Fitting a minibinder to pyridoxine/pyridoxamine 5'-phosphate oxidase

An arginine rising from a β-strand, with a histidine and another arginine nearby, marks the site studied here. The target is pyridoxine/pyridoxamine 5'-phosphate oxidase from Alphaproteobacteria, and the binder is a helical protein of 71 residues. All structures and outcomes are computed, and none has been checked by experiment.

The target sequence: MSETSKDANLSAETNPGKKAAGPPLLGCYDDLDGSCTHAWALLARGVKDRRSPFHTPSVATITPHGFPEIRTVVLRACDTDAHNLRFHTDTRSGKIADIQQNPNASLHFYDHGAKIQLRVRARLELLTGNAYDAAWNATRPMSRECYQVTQSPGSPLSVPSDVVFDADATNDGADHFAPVIAHVQQIEWLYLAARGHRRAIFDFTTPEPQHNWLVP

The starting binder: SFQAFKARHSPPAQAVLQRAFEIYRQAVADARELPDDDPIGLELEGQLVALEADFDESAWDFLDTLRESRQ

Modelled complex:
Amino acid sequence: MSETSKDANLSAETNPGKKAAGPPLLGCYDDLDGSCTHAWALLARGVKDRRSPFHTPSVATITPHGFPEIRTVVLRACDTDAHNLRFHTDTRSGKIADIQQNPNASLHFYDHGAKIQLRVRARLELLTGNAYDAAWNATRPMSRECYQVTQSPGSPLSVPSDVVFDADATNDGADHFAPVIAHVQQIEWLYLAARGHRRAIFDFTTPEPQHNWLVP
Amino acid sequence: SFQAFKARHSPPAQAVLQRAFEIYRQAVADARELPDDDPIGLELEGQLVALEADFDESAWDFLDTLRESRQ
Repeated sequence: MSETSKDANLSAETNPGKKAAGPPLLGCYDDLDGSCTHAWALLARGVKDRRSPFHTPSVATITPHGFPEIRTVVLRACDTDAHNLRFHTDTRSGKIADIQQNPNASLHFYDHGAKIQLRVRARLELLTGNAYDAAWNATRPMSRECYQVTQSPGSPLSVPSDVVFDADATNDGADHFAPVIAHVQQIEWLYLAARGHRRAIFDFTTPEPQHNWLVP
Repeated sequence: SFQAFKARHSPPAQAVLQRAFEIYRQAVADARELPDDDPIGLELEGQLVALEADFDESAWDFLDTLRESRQ
């Protein structure tokens, strides 16, 4: 991104020796369809690149009493053709009850260096059957031990020193493993360019996706 | 390795791995705040490369899984 954008800035009469304005202008700055492709490329990179801020987005869910709850998750998969994302959690987590009562959610991605924010509206689905099996079978044996802990996440403690991470030797962790697919309905893309911000919205809920520029 | 991880699976060893991961994430965030040619940023990038080389894929995946399962 940055190297290609710097070259574009040079042809646009920018002073090539200055870096105070941040990374070069994105090639999709005036290209609505290109901006959608760029959003999905960043999401796909977020799966593979642990240095990407898109690797650990925030997910907001709605409690049974209507209160928004938000926390960080790890982005595990991105299917740009099917428009879905996947993350994993513990079946004992509060977000499970939220998802079961109301599958509507938002995901928030921000890359300060690239100056890109994505606001994703999605419907969450707890994976079962073959899709569950595939995700669990792909989970490394060392990592499965994280799901073998007997204490539920968020369980109350009187004092912090009372914490004990006991492992259940009779449980391989599968009962606590919860893969979640986010069926993306909409992405709002915000680019905080020094030359002038760009905002767009991409809607995937119809057979022909609808993309529109928005006022930044 | 997996055997090394099992030997360190106790709560104190898990806390050390968690602290290493938090340090790594902070270094990544700090490096992104600096200009590309800043000497401090270049030093941080060198430290990031060294940390990345020290952790194998199983260790990195364990840290991600620890995070996701406890969030």

The binder meets the target mainly through its third helix and the short tail that follows. Each trial changes the best design so far and is judged against it.

1. If L48E/E52V were made, would binding to the target suffer? No, it is predicted to hold about steady. On the binder's third helix, Leu48 only grazes the target's Arg51, while Glu52 forms a salt bridge with it. Neither new residue keeps a lasting contact, and the binder shifts. That salt bridge therefore seems dispensable, but with nothing gained, the starting design stays.

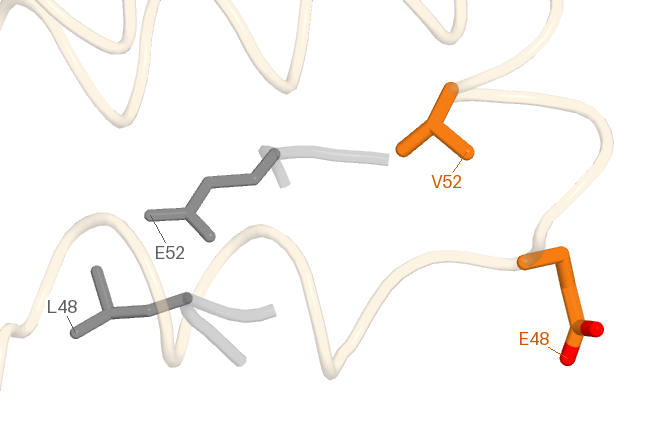
E52V and L48E, with the old binder laid onto the new pose, old side chains gray and new ones orange; target residues, blue in the close-ups, are too distant to be drawn here. The close-ups each come from a single predicted structure, whose polar contacts are dashed; the text goes by what most predictions agree on, which may be fewer bonds.

2. Is D36E/L66K/S69W a gain-of-affinity combination? No, predicted affinity falls sharply. The binder's loop residue Asp36 has no stable contact to lose, but Leu66 on the third helix rests against the target's Cys146, and Ser69 in the tail against Tyr147. The variant cannot be placed with confidence. Lysine may bring charge to a nonpolar contact, and tryptophan may be too bulky for the serine's place.

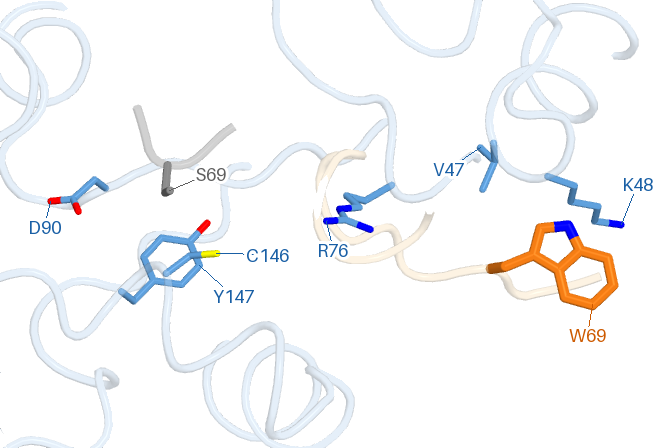
S69W, with the variant laid onto the earlier design's pose, beside target residues including Asp90, Cys146 and Tyr147.

3. Is S58A/D64T an upgrade? No, it is a large predicted downgrade, with no reliable binding position. On the third helix, Ser58 merely brushes the target's Arg140 and Met142. The binder's Asp64 does much more: it pairs with Arg50, hydrogen-bonds to His55 and lies against Val74. Threonine is neutral and cannot make a salt bridge, so the lost acid is the likelier cause.

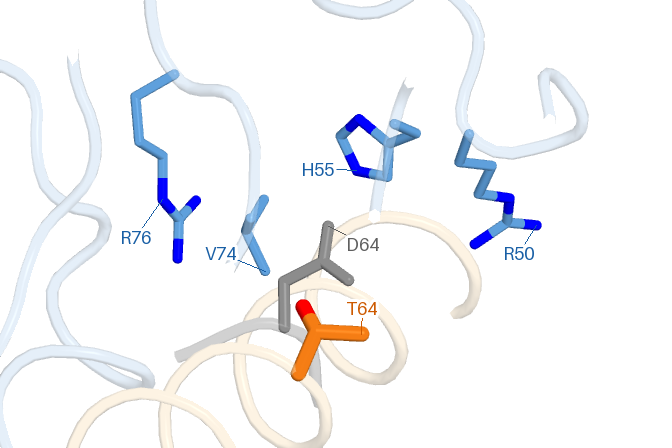
D64T among the target's Arg50, His55, Val74 and Arg76.

4. Would binding suffer under L48V/R67K/E68Y? Yes, it is predicted to weaken, and the variant's placement is uncertain. All three positions lie on the third helix. Leu48 hardly reaches the target's Arg51, and Arg67 only skims Thr56 and Thr72. The binder's Glu68 forms a salt bridge with Arg76, hydrogen-bonds to Tyr147, and touches Val74 and His88. Tyrosine gives up that salt bridge, perhaps with nothing in this design to compensate.

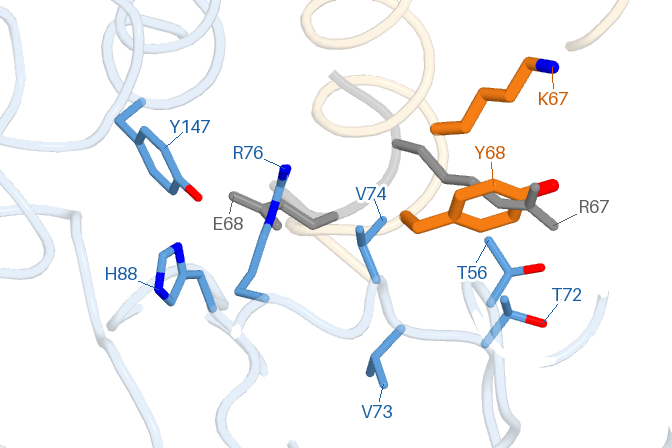
E68Y and R67K near target residues including Thr56, Thr72, Val74, Arg76 and His88.

5. Does I23R/S69T bring a gain of affinity? Yes, predicted affinity improves. On the second helix, Ile23 has no lasting contact, whereas Arg23 just reaches the target's Glu145. In the tail, threonine keeps serine's contact with Tyr147 and adds Cys146, plausibly through its extra methyl group. The binder also shifts, bringing its Pro12 onto Phe165 and its Val16 onto Glu145 and Phe165. Its Glu52 leaves Arg51, its Glu68 leaves Val74, and its Arg70 moves away from the like-charged Arg92. Both changes are carried forward, though their shares of the gain are unknown.

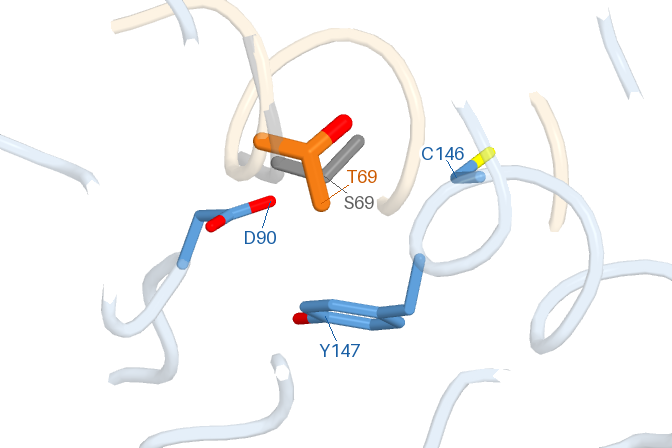
S69T beside the target's Asp90, Cys146 and Tyr147.

6. Would R23Q/R67M/T69S count as an upgrade? No, it is a predicted downgrade. Gln23 loses the light contact with the target's Glu145. Arg67 now lies against Thr56 and Val74, and methionine keeps only Thr56. Ser69 still touches Cys146 and Tyr147, so those contacts do not require threonine. The binder shifts again, regaining salt bridges to Arg51 and touching Pro53, while its Pro12 and Val16 lose the contacts just acquired. This suggests that the Glu145 and Phe165 side of the site is worth more than Arg51.

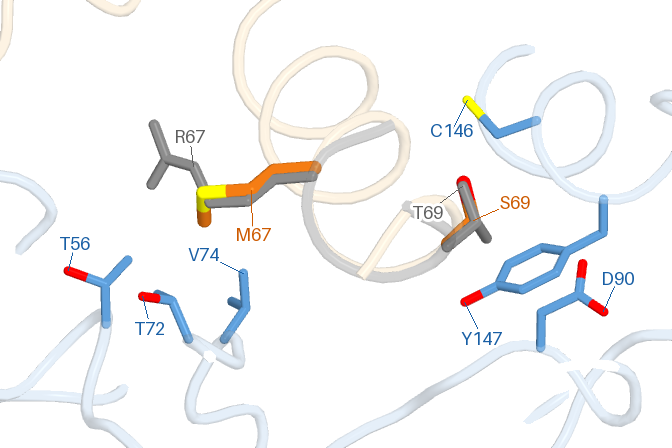
T69S and R67M near target residues including Thr56, Val74, Cys146 and Tyr147.

7. If L17A/S58V/D61E were made, would binding suffer? Yes, the predicted loss is severe, and no dependable complex emerges. Leu17 on the second helix covers the target's Met142, and Ser58 now hydrogen-bonds to Arg140. On the third helix, Asp61 pairs with Arg76, lies against Arg140 and hydrogen-bonds to Ser143. Alanine shrinks a nonpolar contact and valine removes a hydroxyl. Glutamate keeps the charge but may be too long for the aspartate's network. Any of these could be responsible.

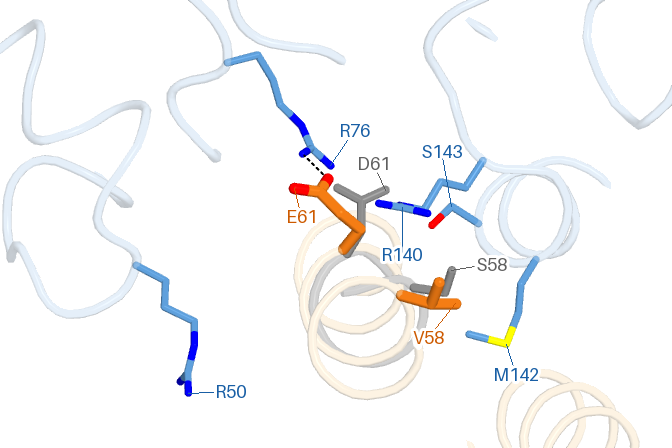
D61E and S58V with the target's Arg50, Arg76, Arg140, Met142 and Ser143.

8. Is V16D/W60Y/L66A a gain-of-affinity combination? No, it greatly reduces predicted affinity and leaves the binding position unresolved. Val16 on the second helix sits against the target's Met142, Glu145 and Phe165, so aspartate would put a negative charge beside nonpolar groups and another acid. On the third helix, Ala66 probably covers Cys146 less well than leucine does. Tyrosine in place of Trp60, which leans on Arg50, looks the mildest of the changes.

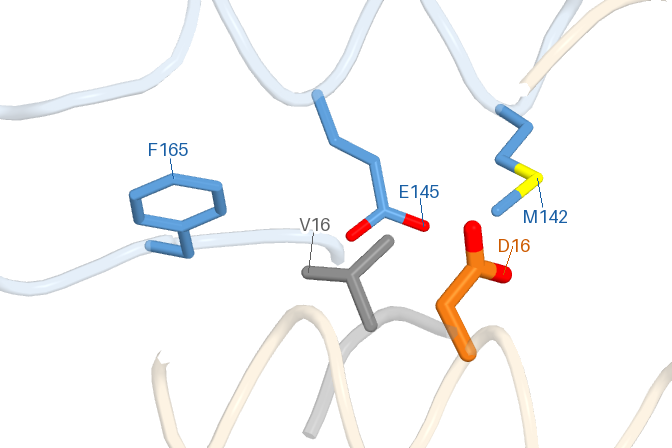
V16D, with the variant laid onto the earlier design's pose, near the target's Met142, Glu145 and Phe165.

9. Is D61M/F62Q an upgrade? No, the prediction is a steep downgrade, without a trustworthy placement. Methionine cannot reproduce Asp61's salt bridge to the target's Arg76 or its side-chain hydrogen bond to Ser143. Next along the helix, Phe62 covers Met142 and Cys146, sulfur-bearing residues that generally suit an aromatic ring better than an amide. The variant probably mismatches a charged patch and a nonpolar one at once.

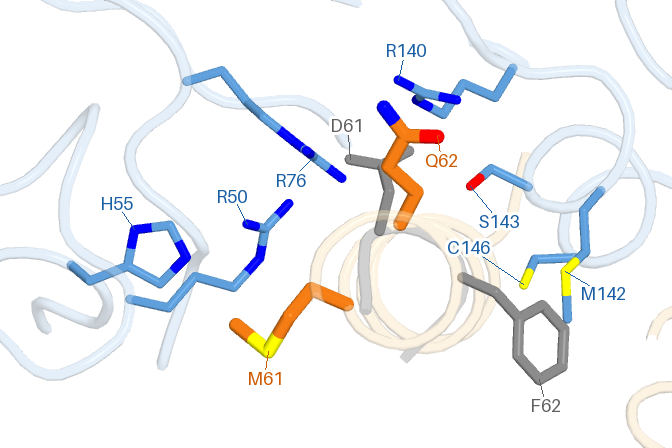
D61M and F62Q among target residues including Arg76, Ser143, Met142 and Cys146.

10. Would R23L/D64E/E68F make binding suffer? Yes, it is predicted to be far weaker, and the binder cannot be positioned reliably. Leu23 removes the positive charge near the target's Glu145. Phe68 abandons the salt bridge to Arg76 and the hydrogen bond to Tyr147. Glu64 preserves the charge with which aspartate engages Arg50 and His55, though on a longer arm. The old contacts do not reveal which change does the harm.

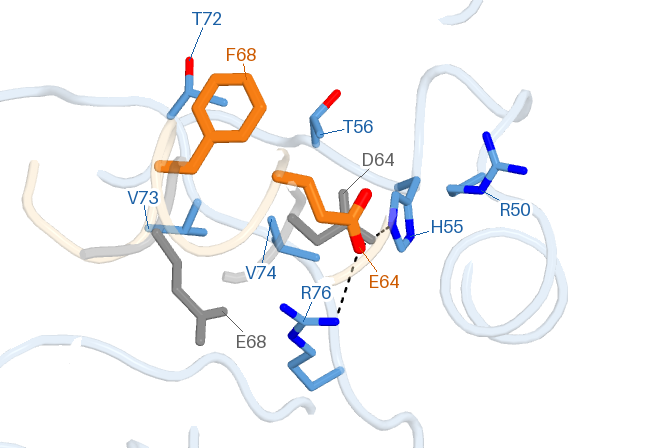
D64E and E68F near target residues including Arg50, His55, Thr72, Val74 and Arg76.

11. Does L17E/E68L offer a gain of affinity? No, predicted affinity drops heavily, again with an uncertain placement. Glu17 puts a charge where leucine covers the target's Met142. Leu68 takes an acid away from Arg76 and cannot hydrogen-bond to Tyr147. Both changes at position 17 strip away nonpolar surface and accompany large losses, which hints that Met142 needs covering, although neither is made alone.

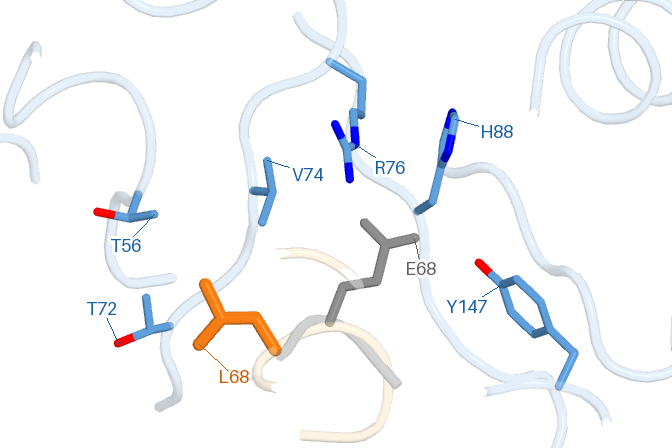
E68L beside target residues including Val74, Arg76, His88 and Tyr147.

12. Is D64E/L66W/E68Y an upgrade? Yes, a large predicted upgrade. Glu64 keeps the aspartate's contacts with the target's Arg50, His55 and Val74, and also forms a salt bridge with Arg76. Tyr68 leaves Arg76, His88 and Tyr147 to lie across Thr56, Thr72 and Val74. Trp66 extends leucine's contact with Cys146 to Val149 and Phe165. Elsewhere, the binder's Phe62 settles against Ser143, its Thr69 backbone bonds to Thr89, and its Arg70 pairs with Asp90. Its Val16 loses Phe165, while Thr65 and the Asp61 backbone give up hydrogen bonds to Ser143.

E68Y and D64E each appear in a losing variant, in trials 4 and 10 respectively, so context evidently matters. Glu64 may take over Arg76 and free position 68 for a ring. Yet trial 10 also pairs Glu64 with a ring, so Trp66, the retained Arg23 or tyrosine's hydroxyl presumably matters too. All three changes are carried forward.

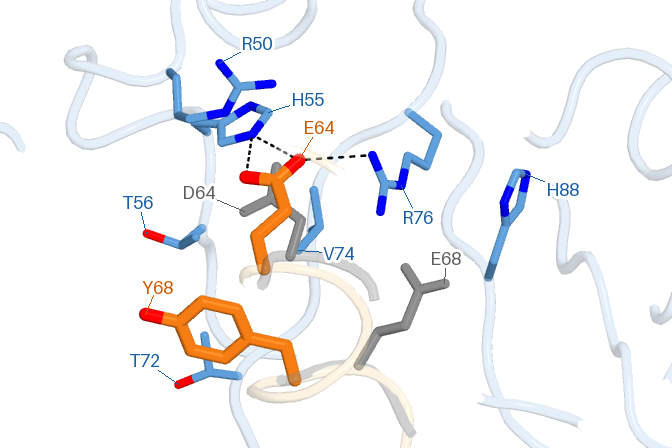
D64E and E68Y with target residues including Arg50, His55, Thr56, Thr72, Val74 and Arg76.

13. If F55D/E64R/T69L were made, would binding suffer? Yes, the predicted damage is large, and no convincing complex forms. The binder's Phe55 on the third helix has no lasting target contact, though replacing it could disturb the fold. Arg64 puts a positive charge where glutamate bridges the target's Arg50 and Arg76, making repulsion likely. Thr69 nestles against Thr89 and Tyr147, its backbone bonded to Thr89 and Asp90, and the larger leucine may not fit.

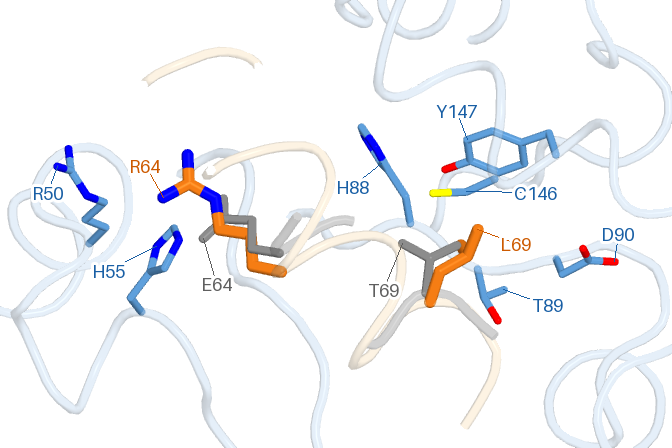
T69L and E64R near target residues including Arg50, His55, Thr89, Asp90 and Tyr147.

14. Is D54A/E64L a gain-of-affinity pair? No, predicted affinity is much lower, and the binder's position is in doubt. On the third helix, Asp54 forms a salt bridge with the target's Arg140, which alanine cannot do. Leucine could still touch Val74, but offers no charge to Arg50 or Arg76 and no hydrogen bond to His55. Every variant without an acid at position 64 fares badly, suggesting that the charge is needed, although each carries other changes.

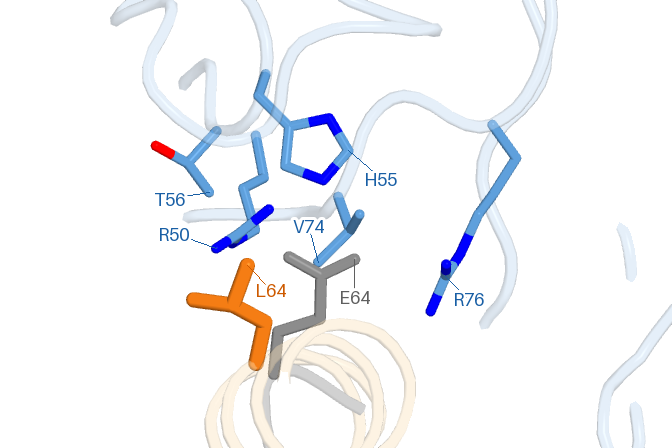
E64L among the target's Arg50, His55, Thr56, Val74 and Arg76.

15. Is A59V/W60L/Q71N an upgrade? Yes, a predicted upgrade. On the third helix, valine turns Ala59's glancing contact with the target's Met142 into firm packing. Leu60 only brushes Arg50, where tryptophan lies against it, so the large ring appears unnecessary. At the tail's tip, Asn71 keeps glutamine's contact with the target's Arg71 and its hydrogen bonds to Thr72 and Lys95, and its backbone now bonds to Ser93 as well. The binder's Arg23 also forms a salt bridge with Glu145. These gains may all contribute, and the three changes are kept.

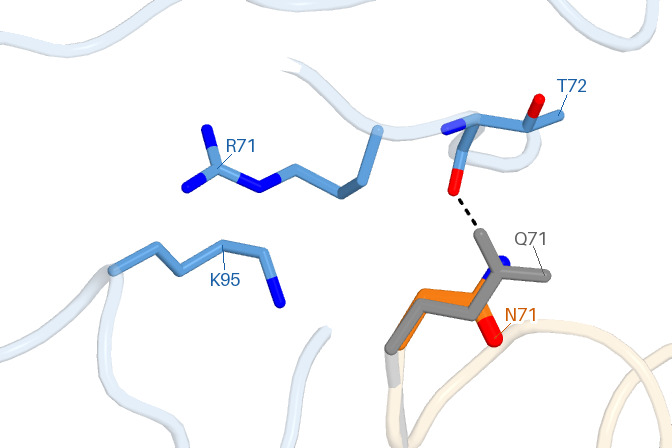
Q71N beside the target's Arg71, Thr72 and Lys95.

The best design overall is that of trial 15, which carries I23R/A59V/W60L/D64E/L66W/E68Y/S69T/Q71N. It is predicted to bind far better than the starting design, and its interface is modelled with confidence.

Its sequence: SFQAFKARHSPPAQAVLQRAFERYRQAVADARELPDDDPIGLELEGQLVALEADFDESVLDFLETWRYTRN

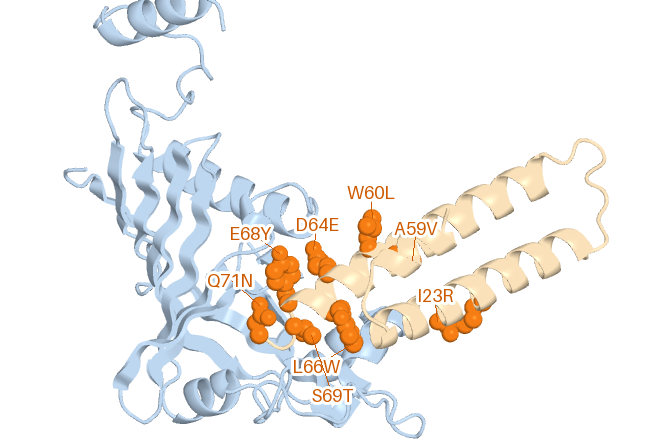
The whole final complex, with the target pale blue, the binder pale orange and the side chains that differ from the start as orange spheres.

The predictions favor a binder that meets the target's Arg50, Arg76 and Arg140 with acids: Asp54, Glu57, Asp61 and Glu64. Beside these, they favor nonpolar cover for the target's Met142, Cys146, Val149 and Phe165, supplied by the binder's Pro12, Val16, Leu17, Val59, Phe62 and Trp66. The binder's Arg19 and Arg23 complement the target's Glu145. Tyrosine at position 68 suits the target's Thr56, Thr72 and Val74 when Glu64 and Trp66 accompany it. Small polar residues at binder positions 58, 65, 69 and 71 supply hydrogen bonds, and the binder's Arg70 pairs with the target's Asp90.

The predictions disfavor a neutral or positive residue at binder position 64, replacement of Asp61, charged or smaller residues at 16, 17 and 66, a polar residue at 62, and bulk at 69. Salt bridges to the target's Arg51 appear to add little. Because every trial combines changes, each of these preferences is an inference.